Substitutions in a minibinder against a metallo-beta-lactamase domain-containing protein

The target was a metallo-beta-lactamase domain-containing protein.

Target sequence: MPEEVLPGVHDVTVMEGDGRRFRVYLFEDPVPTLVDTGLGGTTDALFEGLDALDVEPERVVVTHNDGDHTGGLPAVVDKYDPEVFVPEQTEESALGGVDPDVRYGDGDSIGDFEAVHVPGHEPDNHALVDESRGVVVAGDAVSGSDQRGLPAGYLLLPPAVYSDDLNEAEESLERLLDYEFDAVLVFHGSSVLDGGREKLDAFVNFPGKPS

Starting binder sequence: SPMGEFIERLLKVVGREEMDELDAELAAEVVLAVEMVAEDYGVTPEEFMRRLDEDPEALKAMAEAYDKAYEKMEKGEPPSLKELVEKLKELLEQ

This is the structural model for those sequences.
Amino acid sequence: MPEEVLPGVHDVTVMEGDGRRFRVYLFEDPVPTLVDTGLGGTTDALFEGLDALDVEPERVVVTHNDGDHTGGLPAVVDKYDPEVFVPEQTEESALGGVDPDVRYGDGDSIGDFEAVHVPGHEPDNHALVDESRGVVVAGDAVSGSDQRGLPAGYLLLPPAVYSDDLNEAEESLERLLDYEFDAVLVFHGSSVLDGGREKLDAFVNFPGKPS
Amino acid sequence: SPMGEFIERLLKVVGREEMDELDAELAAEVVLAVEMVAEDYGVTPEEFMRRLDEDPEALKAMAEAYDKAYEKMEKGEPPSLKELVEKLKELLEQ
Repeated sequence: MPEEVLPGVHDVTVMEGDGRRFRVYLFEDPVPTLVDTGLGGTTDALFEGLDALDVEPERVVVTHNDGDHTGGLPAVVDKYDPEVFVPEQTEESALGGVDPDVRYGDGDSIGDFEAVHVPGHEPDNHALVDESRGVVVAGDAVSGSDQRGLPAGYLLLPPAVYSDDLNEAEESLERLLDYEFDAVLVFHGSSVLDGGREKLDAFVNFPGKPS
Repeated sequence: SPMGEFIERLLKVVGREEMDELDAELAAEVVLAVEMVAEDYGVTPEEFMRRLDEDPEALKAMAEAYDKAYEKMEKGEPPSLKELVEKLKELLEQ
């Protein structure tokens, strides 16, 4: 069942179990916007969640090329025919035959979002910042701490096995600290809905980092 | 998860049953450090835990290093994970 995490912002968790959670977000207004799509195998859960909200996305934004973010994209396009935004770096092979309407890059506006390129996990990885709501949709720029069996409420990089260049990933997170926000919405693990910038800053600027 | 279990074991050795906020911050960095170093050695988190099971002195040494870093944080001083990483590398070189 979807959960309203901020006014007009819904967590449509499409998979939960075996220590994994895929959190797809639906922003109701001003243009109903779906951020990421889950796996091809989780589209029934996605559509069930969207039906429960009684909201049809008019825009879908993919944060990066991984299959748990892109896998539902063909089904979403088939069902809703939304305007499709993907990172300029995302390879066509990740899109399951979908021809995107916009290939966005660093600094581009998508509705109330500004896209921020945060490479390292994947070369095409982006976060979406909406300062007016005080929210970052992080994609896989960070994960919730409980993804790793730690208490929820903290942020850290995704597991090393799923990332291309962890040094780059950690360094690129500095870009997000240029913005003002309270909530960090994650795809994996639990989001930090209050004090999120402080938690991100604490992770990025931890003074004891190994060299 | 292997990393959650590892942190639980460290905390038990240092005598803490529950994580406080400083533990949560420090543990996040320790998890990252272990994963990065183990990947460099070609060791999965599961294999790391297996080796740790077989070497209780390594666990104790890493827990002591963890607690030193924690104590620095309590005092408002910069912690260091250098000692913990050194002990980790010793375990992984076996």

All structures and outcomes described here came from computational predictions of the binding interface, and none was measured.

Step 1. The binder substitution A24P was predicted to be a setback. In the parent sequence, A24 in helix 2 rested against target Y154, whereas the proline variant could not be placed reliably on the target. Proline lacks a backbone amide hydrogen and restricts the backbone, so it may have distorted the helix where it met Y154. The substitution was dropped.

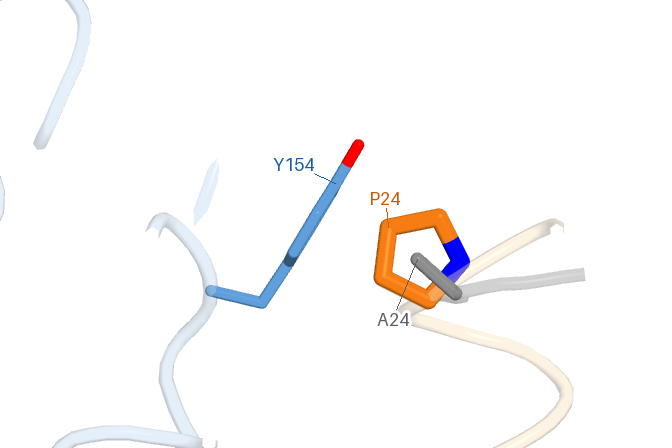
A24P near target Y154, with the variant laid onto the parent's pose, the old side chain in gray, the new one in orange and the target residue in blue. Only one of the repeated predictions is pictured each time, with dashes for its possible hydrogen bonds; the text counts only contacts that most of the models share.

Step 2. Following E35V, the binder was predicted to bind the target more weakly. E35, farther along helix 2, had formed a salt bridge with target R148, and the valine variant had no dependable binding pose. A short, uncharged side chain cannot pair with arginine in that way, which probably contributed, as may valine's lower preference for helices. E35 was retained.

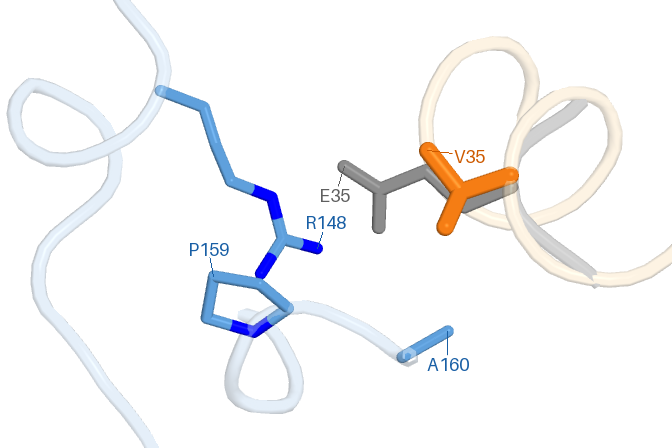
E35V overlaid on the parent's pose, beside target R148, P159 and A160.

Step 3. A pair of substitutions in the binder, M3K and S80Y, weakened predicted binding. M3 in helix 1 had only grazed target R148, and S80, in a loop, had made similarly light contact with target G208. The variant's position on the target was uncertain. Lysine may have been repelled by R148, or tyrosine may have crowded the target loop, but the two effects could not be separated. The starting design remained the parent sequence.

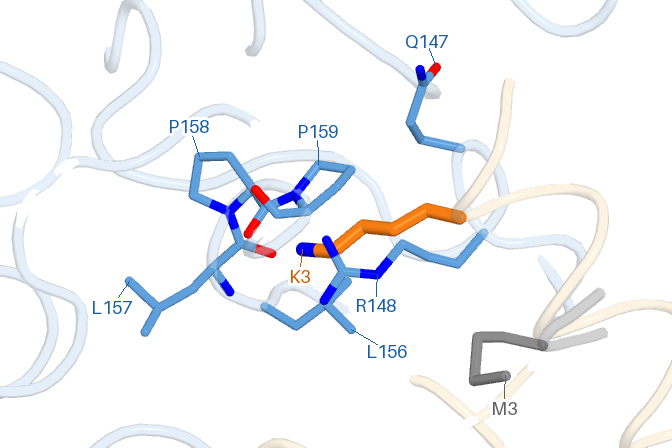
M3K overlaid on the parent's pose, with target Q147, R148 and L156 through P159.

Step 4. Computed binding strength for the E29Q variant was higher than for the parent sequence. E29 in helix 2 had lain against target F203 and F206 and formed a salt bridge with K209, but it also sat close to the negative charge of target E170. Q29 kept the aromatic contacts and hydrogen bonded to K209 and the backbone of F203. Elsewhere, binder L81 and V85 gained contact with target P210. The neutral amide probably relieved repulsion from E170 while preserving the side chain's shape and polarity. E29Q was carried forward.

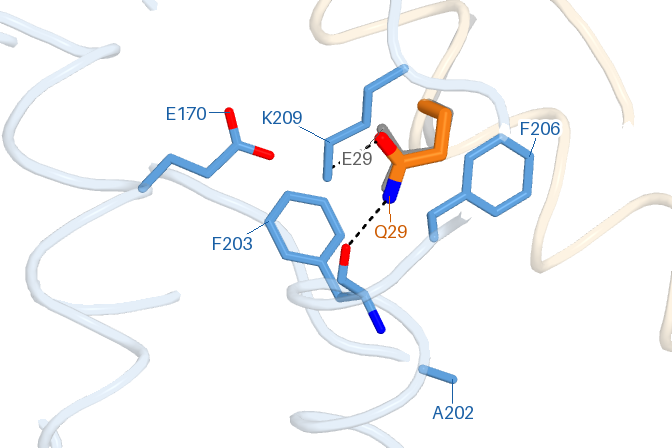
E29Q among target E170, A202, F203, F206 and K209.

Step 5. V85E was likely an improvement, according to the prediction. Both valine and glutamate at this helix 5 position touched target P210. Binder L26 lost its contact with target F206, and binder L81 lost a backbone hydrogen bond to target G208, so the contacts did not explain the gain. V85E joined the parent sequence.

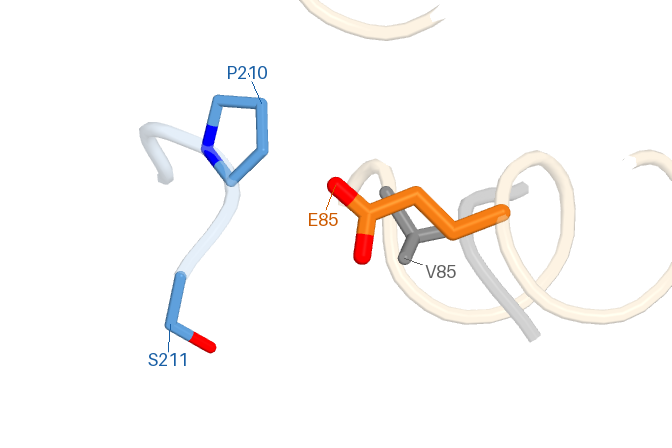
V85E beside target P210 and S211.

Step 6. With Q29R and E85V, the modelled association with the target deteriorated. R29 formed a salt bridge with target E170 and kept the contacts with F203 and F206, but gave up those with K209. V85 made no consistent contact where E85 had touched target P210. Packing also shifted elsewhere: binder E25 and P78 gained contacts, while M3, V31 and A33 lost some. Because E85V undid the previous gain, the decline could not be assigned to arginine, although its salt bridge evidently did not make up the difference. Neither substitution was kept.

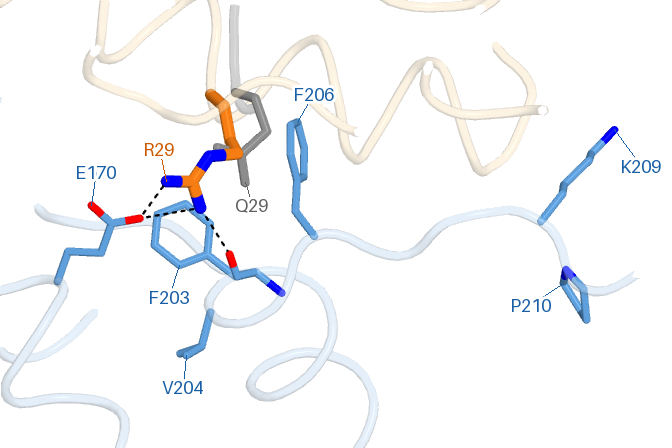
Q29R with target E170, F203, F206 and K209 among the surrounding residues.

Step 7. A charge reversal in the binder, E39K, strengthened predicted binding. E39 in helix 2 had simply rested on target A160. K39 kept that contact and added hydrogen bonds to the backbones of target A160 and S163. Binder E35 also gained a hydrogen bond to the A160 backbone, while binder L32 and A33 lost contact with target F203 and P210, respectively. Lysine can donate hydrogen bonds to exposed loop carbonyls, which glutamate cannot, and this plausibly accounted for the gain. E39K was carried forward.

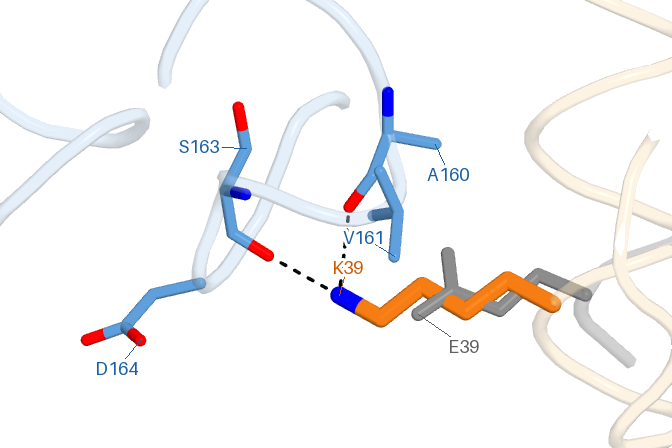
E39K next to target A160, V161, S163 and D164.

Step 8. Predicted binding strength for the variant combining M19I, E35L and K39L was far lower than for the parent sequence. M19, in a binder loop, had touched target P151, while E35 and K39 had supplied the salt bridge to target R148 and the hydrogen bonds to A160 and S163. No reliable complex emerged for the variant. Leucine can make none of these polar interactions, a likely cause that agreed with step 2, though no single substitution could be blamed. All three were discarded.

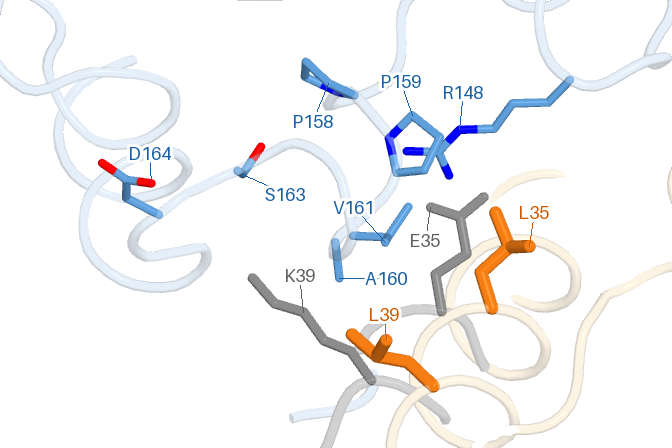
K39L and E35L facing target R148 and the loop that includes A160 and S163.

Step 9. P79F was predicted to be a wash. P79, in a binder loop, had lain against target F206 and P207, and phenylalanine extended that contact to G208. Binder E25, L26 and L32 also picked up contacts with target Y154, F206 and F203, respectively. The additional packing brought no clear benefit, and the parent sequence stayed as it was.

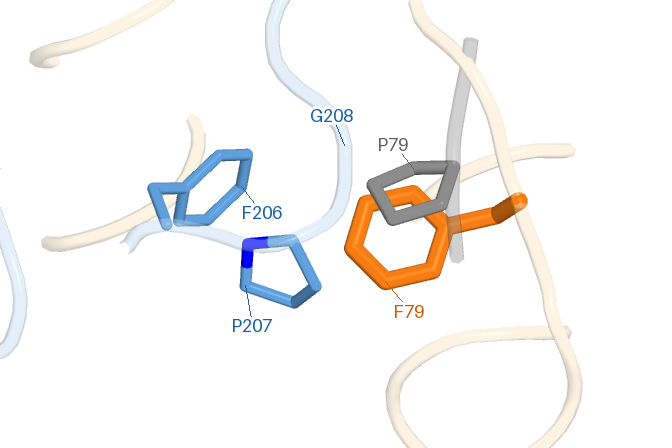
P79F against target F206, P207 and G208.

Step 10. Following P79F together with K82N, the binder was expected to bind the target more strongly. F79 and the helix 2 residues gained the same contacts as in step 9. K82 in helix 5 had had no stable partner on the target, whereas N82 hydrogen bonded to the backbone of target S211. Since P79F alone had made little difference, the comparison pointed to K82N, at least alongside F79. The new hydrogen bond may have helped, as may the removal of a positive charge near target K209. Both substitutions were carried forward.

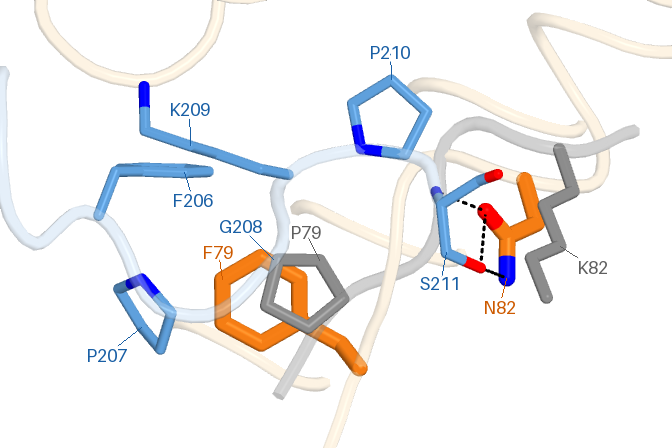
P79F and K82N along the target segment from F206 to S211.

Step 11. Three substitutions in binder helix 2, A24S, L32V and M36R, strengthened computed binding. S24 touched target Y154 as alanine had. V32 kept leucine's contacts with target L157 and F203 and added L156. R36 still lay along target L166, as methionine had, but also hydrogen bonded to N167 and formed a salt bridge with E170. Arginine's long stem and charged tip seemed suited to a spot where leucine neighbored polar residues, but its contribution was not isolated. All three entered the parent sequence.

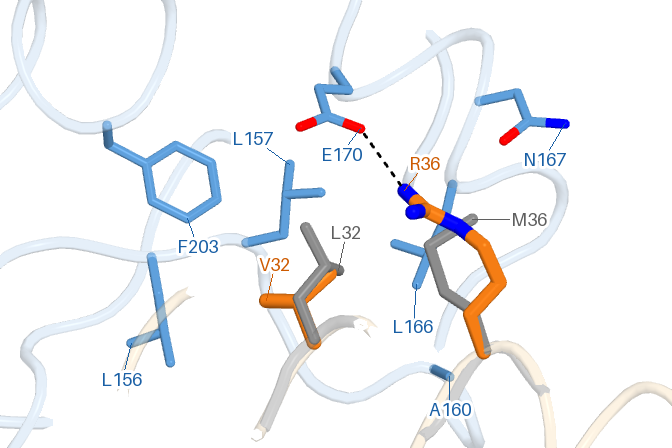
L32V and M36R with target L156, L157, L166, N167, E170 and F203.

Step 12. With E21M, M73I and F79W, the predicted association deteriorated. M21 in helix 2 settled against target Y154, which glutamate had only brushed, and I73 in helix 4 kept methionine's contact with target F206. W79 retained the packing of F79 and added a hydrogen bond to the backbone of target P207. Helix 2 gained further contacts with target F203 and F206. However, binder R36 lost its hydrogen bond to target N167, and binder L81 lost both its backbone hydrogen bond to target G208 and its contact with P210. The bulkier tryptophan may have shifted the fit, although either of the other substitutions could have been responsible. None was kept.

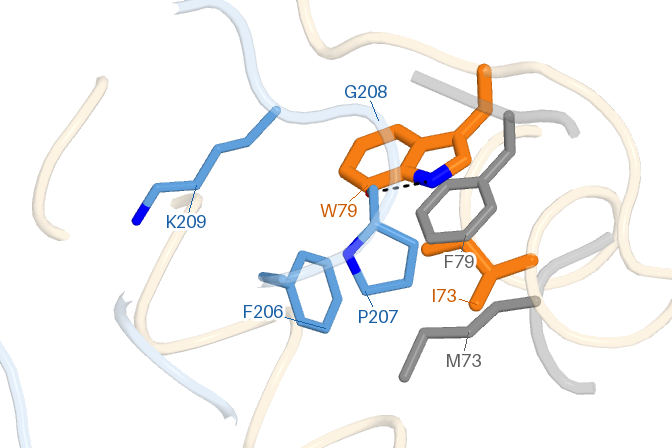
F79W and M73I beside target F206, P207, G208 and K209.

Step 13. Restoring three starting residues through R36M, F79P and E85V likely made little difference to predicted binding. M36 touched target L166 and N167 without arginine's hydrogen bond or salt bridge. P79 covered target F206 through G208 as phenylalanine had, and V85 stayed on target P210. Binder A28 gained contact with target F203, while L26 and Q29 lost packing against target F206 and K209, respectively. R36, F79 and E85 thus appeared dispensable as a group in this background, despite each having arrived in a favorable step, and the contacts did not show why. The parent sequence was unchanged.

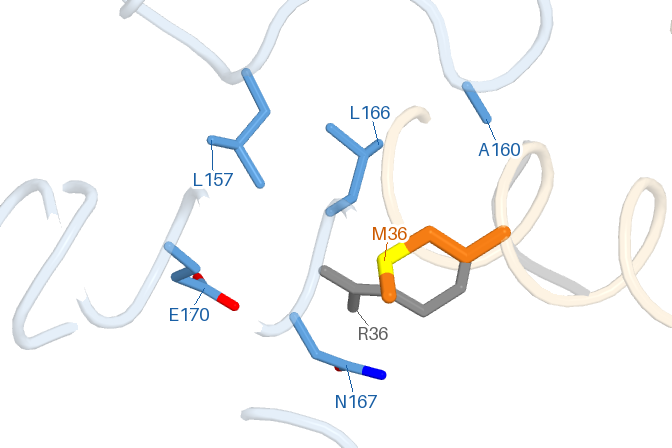
R36M near target L157, A160, L166, N167 and E170.

Step 14. Modelled binding strength for the M19W variant seemed level with the parent sequence. M19 had touched target P151, and tryptophan reached L150 as well. This binder loop apparently had room for a larger hydrophobic side chain but gained little from it. M19 was retained.

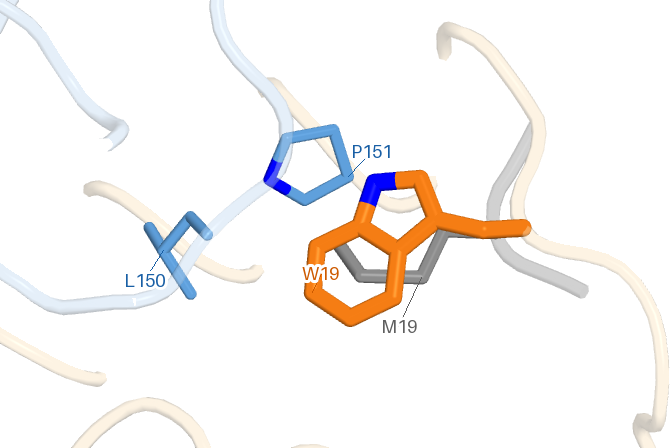
M19W beside target L150 and P151.

Step 15. With N82D, the predicted association with the target seemed to hold. In the parent sequence, N82 by then hydrogen bonded to both the backbone and the side chain of target S211, and D82 did the same. A short polar side chain therefore seemed sufficient, whether neutral or negative. N82D was not carried forward.

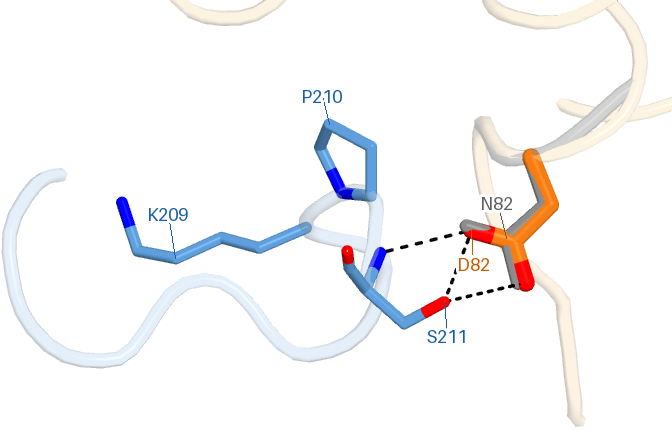
N82D next to target K209, P210 and S211.

The best design overall was the one from step 11, carrying A24S, E29Q, L32V, M36R, E39K, P79F, K82N and V85E. It was predicted to bind far better than the starting design, and its interface was modelled with confidence.

Final binder sequence: SPMGEFIERLLKVVGREEMDELDSELAAQVVVAVERVAKDYGVTPEEFMRRLDEDPEALKAMAEAYDKAYEKMEKGEPFSLNELEEKLKELLEQ

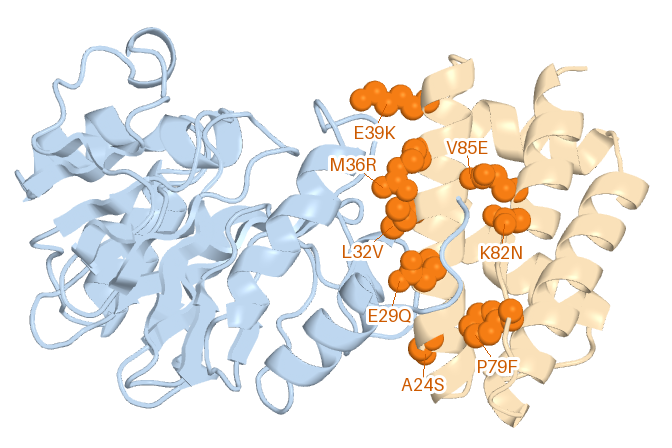
The whole final complex, with the target in pale blue, the binder in pale orange and the side chains that differ from the start as orange spheres.

Taken together, the predictions favored a binder whose helix 2 carried most of the interface. Small and medium hydrophobic side chains at binder positions 27, 28, 31 and 32 covered target L150, L156, L157 and F203, with polar residues matched to the surroundings. The best supported choices were glutamate at 35 for target R148, neutral glutamine at 29 between target E170 and K209, and lysine at 39 for the backbone of target A160 and S163. Position 36 accommodated a long side chain on target L166, with either arginine or methionine present in comparable designs.

On one flank, binder S1 and G4 hydrogen bonded to the backbone of target R148, and methionine or tryptophan at 19 covered target P151. On the other, binder M73, F79 and L81 lined the target loop from F206 to P210, and the predictions favored asparagine or aspartate at 82 for target S211. Glutamate at 85 helped in one background, while extra bulk at 19 or 79 brought no clear gain alone. The predictions disfavored proline at 24, a negative charge at 29 and variants that replaced the polar contacts of 35, alone or with 39, with hydrophobic side chains.